# A minibinder for a Sulfuricurvum DUF411 protein, change by change

Our target was a DUF411 domain-containing protein from an unclassified Sulfuricurvum bacterium. The site was a patch where a helix met several strands and loops, with hydrophobic side chains among polar and acidic ones.

The target sequence, possibly a single domain: MKKTLLLLSMLSLADAEDLKMQIYKPVTSSCPASWVSDVELTIAKPEITSLTDVKSLKSSIGIPRELYSCNTSILGDYVFEGNVPPAAIKKFMNEKPAGAIGLSLPASQNDEAVKKVYIMYGDKTYKLYGTY

The starting binder, 70 residues long: MTERRRVARLSEAEAEAEAQALVDLYLERARAGADPNETLLRFLEAIDPFSPKLRYRAPLRYLPRLQELQ

Modelled complex:
């Protein structure tokens, strides 16, 4: 009983402190500082890792090619492709829509005045989630 | 291709167990000090023959656990 109680206490503390946003990017790019700062302030502690082949990760996860962006992030059980606005991430994480694997702000949206964010599903289907 | 054919013959339960064993193997390599970038690339290569479901789920089991080791 006391040993089990101690383990639960340690796991609870570790779980609360270990929620991080794992950000994977190509070695040839950098994440926008403003986006990383906004993630840290409003979502979770970012941890950025450069990979030589981020595309293989996107393909393995099942991100539709038309929704690809530069960086790919993991938070809990969900994927966030590109510089998804933190407001969209927060809404998504509060909702946890059934069957969804995450959100994408595709690279095609980077130069748009109104950015379209898409919700992605495990069967590679997707639809508009919101505009930001 | 031969590995993809072998995996395709597995039952769902067998494929799930093999994918989990790959997660455990590559976490053990990371614990032993293997380079995380190299280990991730090798892991993704190893799960490539598996179903789309397992190719999605296995990296999500692997990557957060790898981060805990650092």
């Amino acid at each position: 009983m006391k040993k089990t109680l101690l383990l639960l206490s340690m796991l609870s503390l570790a779980d609360a402190e270990d929620l991080k946003m794992q950000i994977y990017k190509p070695v040839t790019s950098s994440c926008p500082a403003s986006w990383v700062s906004d993630v840290e302030l409003t979502i979770a502690k970012p941890e950025i890792t450069s990979l030589t082949d981020v595309k293989s990760l996107k393909s393995s996860i099942g991100i539709p090619r038309e929704l690809y962006s530069c960086n790919t992030s993991i938070l809990g059980d969900y994927v966030f492709e590109g510089n998804v606005p933190p407001a969209a991430i927060k809404k998504f994480m509060n909702e946890k829509p059934a069957g969804a694997i995450g959100l994408s702000l595709p690279a095609s949206q980077n130069d748009e005045a109104v950015k379209k964010v898409y919700i992605m599903y495990g069967d590679k289907t997707y639809k508009l989630y919101g505009t930001y | 291709m031969t590995e993809r054919r072998r995996v395709a013959r597995l039952s769902e339960a067998e494929a799930e167990a093999e994918a989990q064993a790959l997660v455990d193997l590559y976490l053990e390599r990371a614990r032993a000090g293997a380079d995380p970038n190299e280990t991730l690339l090798r892991f993704l290569e190893a799960i490539d023959p598996f179903s789309p479901k397992l190719r999605y789920r296995a990296p999500l089991r692997y990557l957060p656990r790898l981060q805990e080791l650092q």

The binder met this site mainly through its fourth helix, which lay against target Y24, L57, I61, I74 and I101 and also reached Q22, S60 and D77. Its third helix touched target L51, S56 and L57. Every structure and every verdict on binding here came from computation, not measurement.

## Design 1: L44Y, R55T and Q67Y

We began with L44Y in the binder's third helix and R55T and Q67Y in its fourth. L44 had rested on target S56 and L57, R55 had made a backbone hydrogen bond to S60, and Q67 had touched Q22. Against the start, the combination was computed to be unfavorable. No reliable pose emerged, and no single change could be blamed.

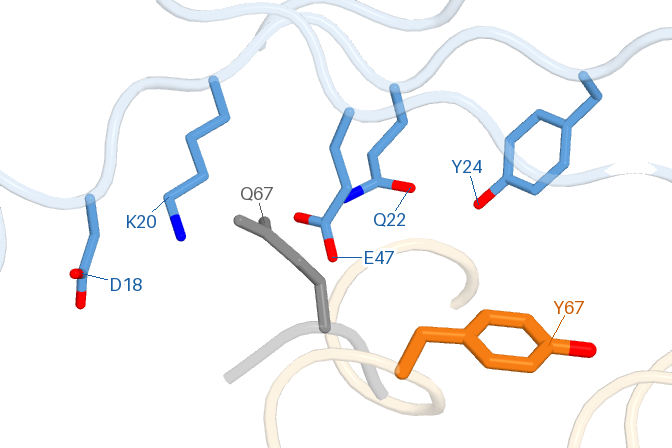
Q67Y laid onto the earlier pose, with the old side chain gray, the new one orange, and target residues including Q22, Y24 and E47 blue. In every panel, a dashed line is a polar contact in that particular model; the text follows the consensus of the predictions, so the two can differ.

## Design 2: Y56R and L63F

Y56R and L63F both fell in the fourth helix. Y56 had lain against target I61 and I101 and hydrogen-bonded to the D77 backbone, while L63 had touched Y24, L57 and I74. The prediction was unfavorable, and the binder's placement uncertain. A charge beside the isoleucines, or a bulky ring at 63, may have fitted poorly.

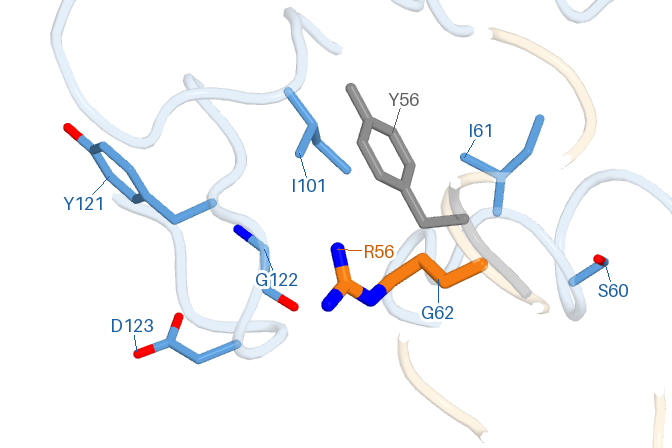
Y56R laid onto the earlier pose, near target I61 and I101.

## Design 3: L60K

L60K replaced a fourth-helix leucine that had leaned on target I74 and D77. This change was computed to be unfavorable, so the start remained the best design so far. Without a dependable pose, we could only infer that lysine, in these surroundings, did not make up for leucine's packing.

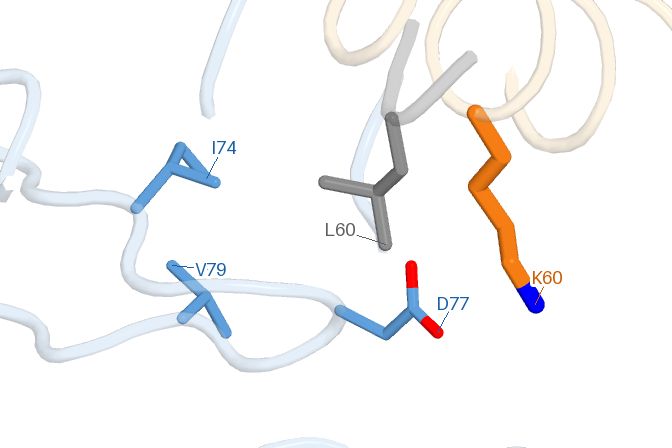
L60K with target I74, D77 and V79.

## Design 4: L41R, Y56E and L60A

Next came L41R, Y56E and L60A. L41, in the third helix, had only grazed target T52 and D53, whereas Y56 and L60 together had covered I61, I74, D77 and I101. The computed result was unfavorable, with no settled pose. Removing so much hydrophobic surface was a plausible cause.

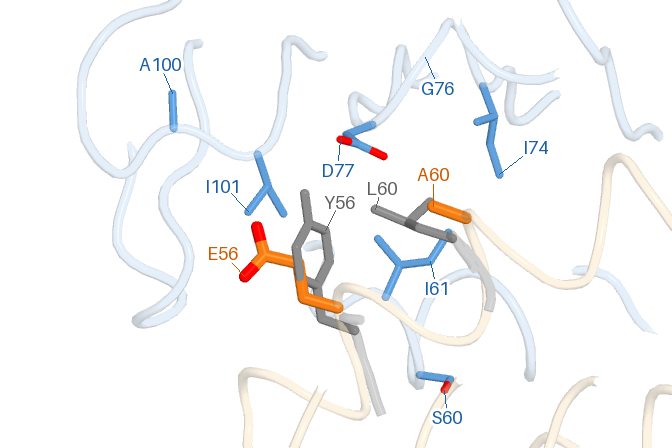
Y56E and L60A with target I61, I74, D77 and I101.

## Design 5: Q67R

Q67R put a longer, positive side chain near the end of the fourth helix, where glutamine had touched target Q22. It was computed to be strongly favorable. R67 lay against target E47 and formed a salt bridge with it, so reach and charge probably both helped. This became the best design so far, and R67 was carried forward.

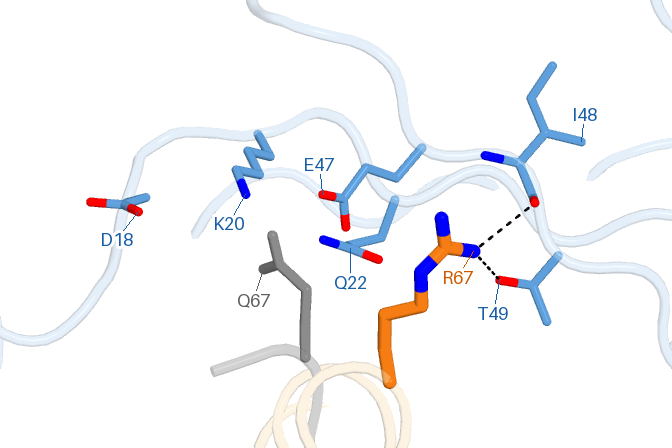
Q67R with target Q22, E47 and T49.

## Design 6: R67H

R67H exchanged that partner of target E47 for histidine. The prediction came out strongly unfavorable, and the binder could not be placed reliably. Histidine, shorter and mostly uncharged, probably could not sustain the salt bridge.

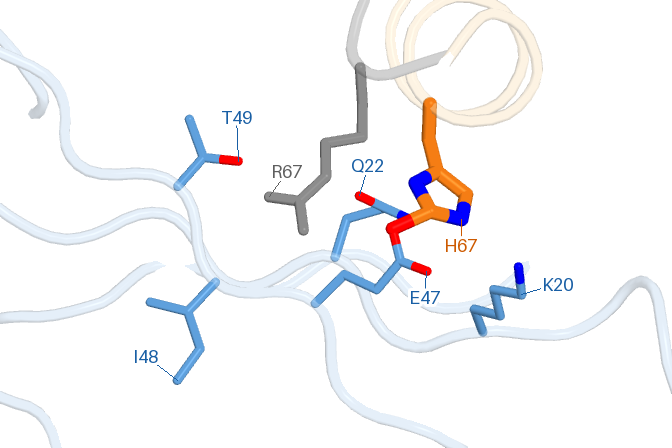
R67H with target Q22, E47 and T49.

## Design 7: E3R, Y56I and L60K

This design combined E3R, Y56I and L60K. E3, in the first helix, had no lasting target contact. Y56 had touched target I61, I101 and the D77 backbone, and L60 by now lay against I61, I74, D77 and V79. Together the changes were computed to be strongly unfavorable. No trustworthy pose resulted, which left their separate effects unclear.

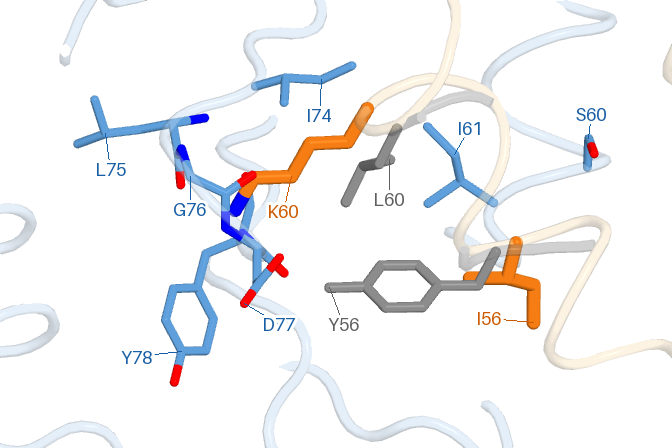
Y56I and L60K laid onto the earlier pose, near target I61, I74 and D77.

## Design 8: L25E and P59T

L25E altered a second-helix residue with no regular target contact, and P59T a fourth-helix proline that had rested on target L57. The pair was strongly unfavorable in the calculation and gave no clear pose. Threonine may have suited L57 less well, or glutamate may have disturbed the binder's own fold.

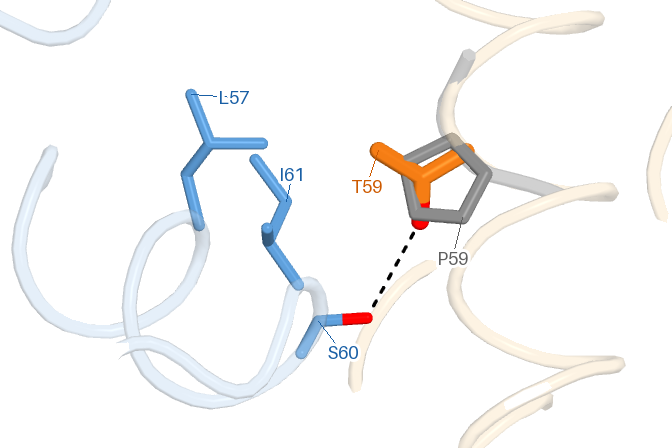
P59T with target L57, S60 and I61.

## Design 9: L60K

L60K returned alone, now with R67 present, replacing the leucine against target I61, I74, D77 and V79. It was computed to be strongly unfavorable, and the pose was again uncertain. With Y56 one turn away, lysine perhaps had no good way to place its charge.

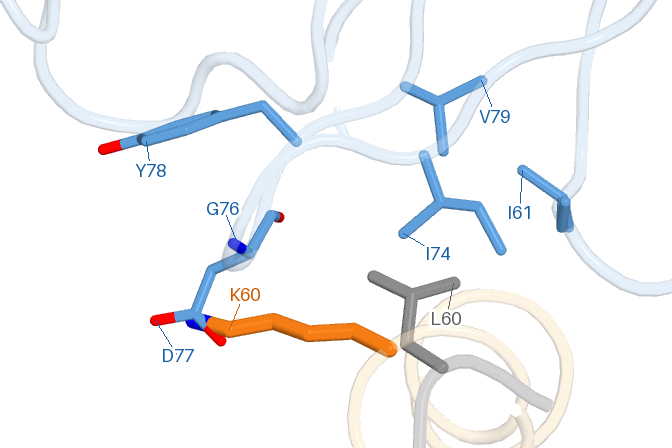
L60K laid onto the earlier pose, near target I61, I74, D77 and V79.

## Design 10: L60I and R67A

L60I shifted the branch point of that same leucine beside target I74 and V79, while R67A shortened the side chain paired with E47. The computed effect was strongly unfavorable, with no convincing pose. Alanine could not form the salt bridge, a likely cost, although isoleucine may have contributed too.

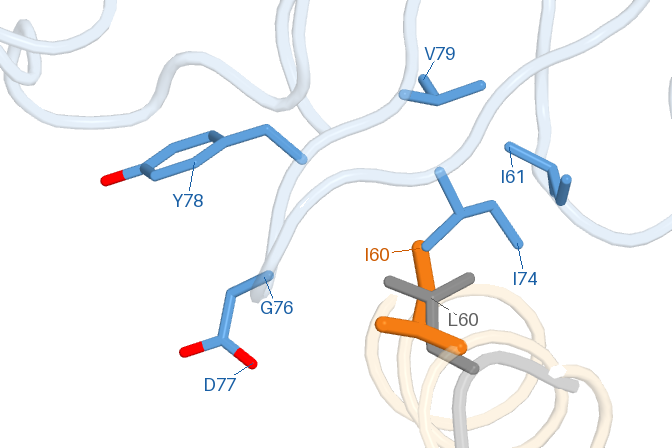
L60I with target I61, I74, D77 and V79.

## Design 11: P49A and Y56F

P49A replaced a loop proline with no consistent target contact. Y56F took the hydroxyl from the tyrosine that had touched target I61 and I101 and bonded to the D77 backbone. These changes were computed to be strongly unfavorable, leaving the placement unresolved. A lost hydrogen bond or a looser loop could have been responsible.

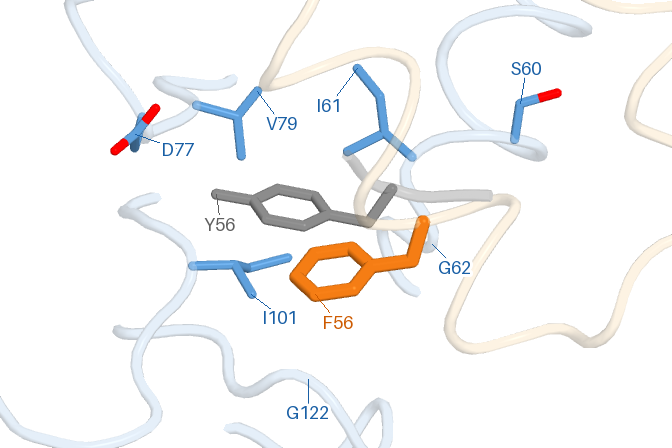
Y56F with target I61, D77 and I101.

## Design 12: R5E, Y56I and L60K

Here R5E accompanied Y56I and L60K. R5, in the first helix, had no persistent target contact, while Y56 and L60 had covered target I61, I74, D77, V79 and I101. The combination was computed to be strongly favorable, and all three changes passed into the best design so far.

I56 nestled against target I61, D77, Y78 and I101. K60 lay on target I74, hydrogen-bonded to the G76 backbone, and formed salt bridges with D18 and D77. Elsewhere, binder L44 gained contact with target S60, and binder P52 with target G122. Binder R55 now bonded to the backbone of S60 instead of through its own, and binder N37 lost a bond to the target's T52 backbone.

The smaller residue at 56 may have let lysine lay its hydrocarbon stem on I74 while its tip reached the acids. Yet design 7 had carried the same pair, with E3R instead of R5E, and E5 made no lasting target contact. The contacts did not explain that difference.

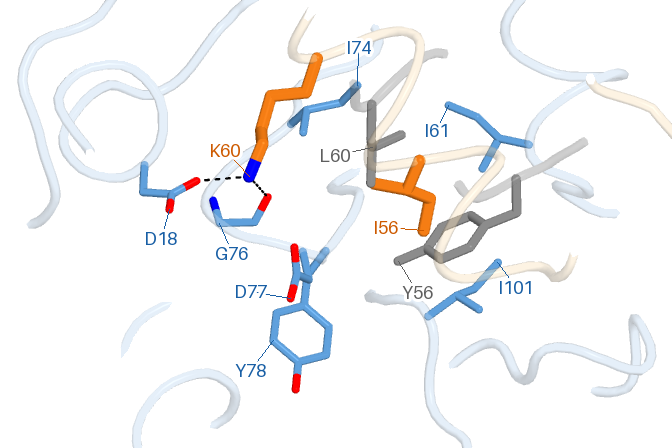
L60K and Y56I with target D18, I61, I74, G76, D77, Y78 and I101.

## Design 13: I56F, K60Y and P64N

I56F, K60Y and P64N ran along the fourth helix. I56 had sat against target I61 and I101, K60 had paired with D18 and D77, and P64 had brushed Q22 and Y24. The prediction was strongly unfavorable, with no reliable pose. Lost charge or crowding by the rings could have explained it.

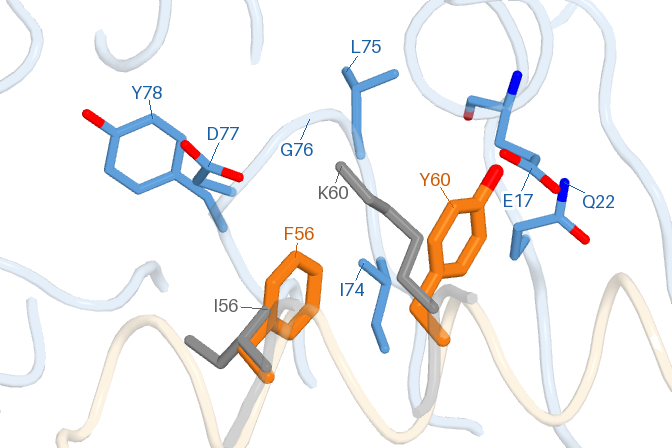
I56F and K60Y laid onto the earlier pose, near target I74, G76, D77 and Y78.

## Design 14: L40V and R57H

L40V trimmed a third-helix leucine that no longer touched the target consistently, and R57H replaced a fourth-helix arginine salt-bridged to target D77. This pair was computed to be strongly unfavorable. The pose was uncertain; losing the bridge seemed a likely cause, though neither change was tested alone.

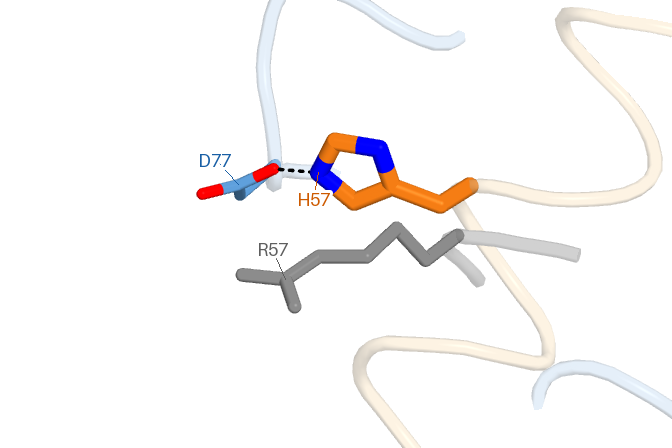
R57H with target D77.

## Design 15: A30V and R61N

A30V, in the second helix, and R61N, in the fourth, changed residues with no sustained target contact. The computed outcome was favorable, and both were carried forward in the best design so far. Neither new residue engaged the target, and binder K60 lost its salt bridge with target D18, so the contacts offered no explanation.

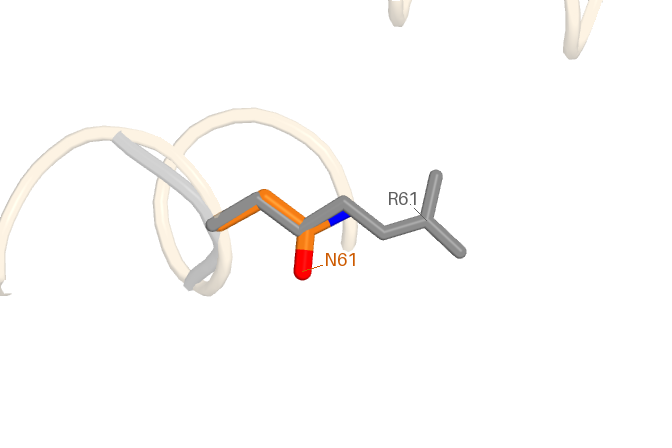
R61N, with no target residue close enough to be drawn.

## Design 16: L41G

L41G removed a third-helix side chain that had skimmed target D53 and S56. It was computed to be roughly neutral and was not kept. Glycine made no regular target contact, and binder N37 lost a hydrogen bond to target T52, suggesting that this edge contributed little.

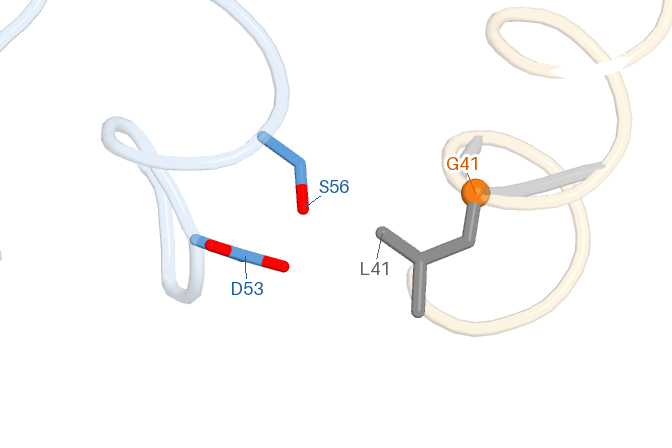
L41G with target D53 and S56.

## Design 17: L63M and R67P

L63M replaced the leucine against target Y24, L51 and L57, and R67P the arginine that by now hydrogen-bonded to target T49. The calculation judged them strongly unfavorable and gave no dependable pose. Proline could not make arginine's bond and may have distorted the helix; flexible methionine may also have packed less well.

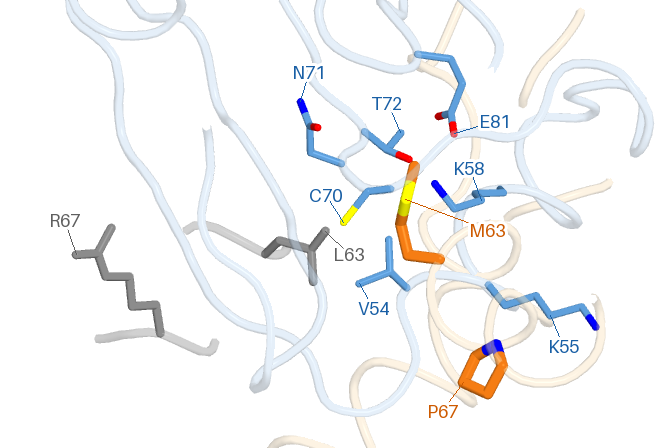
L63M and R67P laid onto the earlier pose, with target V54, K55, K58 and T72.

## Design 18: L41H and I56M

L41H changed the leucine that lightly touched target D53 and S56, and I56M the isoleucine against I61, D77, Y78 and I101. The result was computed to be strongly unfavorable. H41 kept the same faint contacts, but M56 traded target I61 and I101 for I74 and V79, and binder K60 stopped packing against target G76. That shift suggested methionine as the cause, though no design isolated it.

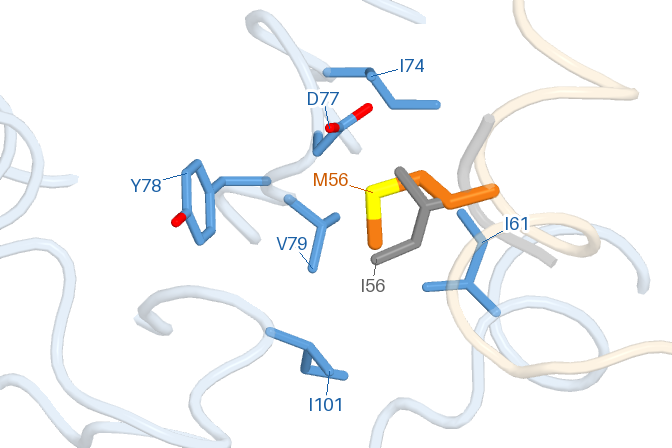
I56M with target I61, I74, D77, Y78, V79 and I101.

## What this target wanted from a binder

The best overall was design 15, carrying R5E, A30V, Y56I, L60K, R61N and Q67R. Its binding was predicted to be far more favorable than that of the start, and its interface was modelled with confidence.

Its sequence: MTERERVARLSEAEAEAEAQALVDLYLERVRAGADPNETLLRFLEAIDPFSPKLRIRAPKNYLPRLRELQ

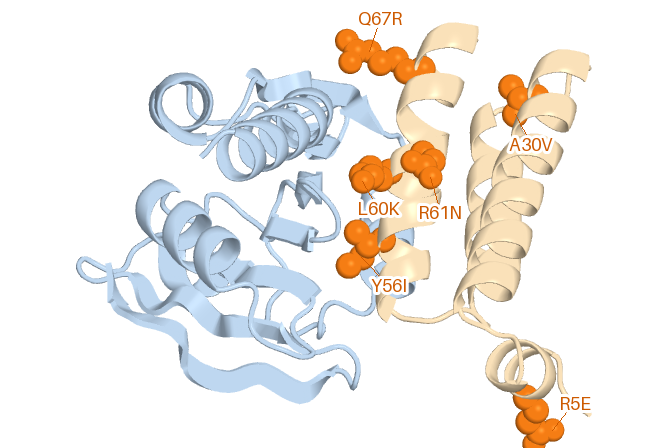
The whole final complex, with the target pale blue, the binder pale orange, and side chains that differ from the start as orange spheres.

The predictions favored a hydrophobic center built mostly from the fourth helix. Binder I56 sat against target I61, Y78 and I101, P59 against L57, and L63 against Y24, L51 and L57. From the third helix, L44 covered target S56, L57 and S60, while the side chain at 41 appeared dispensable.

Around that center, they favored long, positive side chains. Binder R57 and K60 paired with target D77, and R55 bonded to the S60 backbone. Arginine at 67, the only gain traced to a single change, reached target E47 at first and T49 in the final design. Lysine at 60 was favored only in the company of I56 and E5.

The predictions argued against introducing that lysine alone, and against shortening R67. Less certainly, because the changes came in groups, they also argued against replacing R57, P59 or L63, and against a charged residue, phenylalanine or methionine at 56.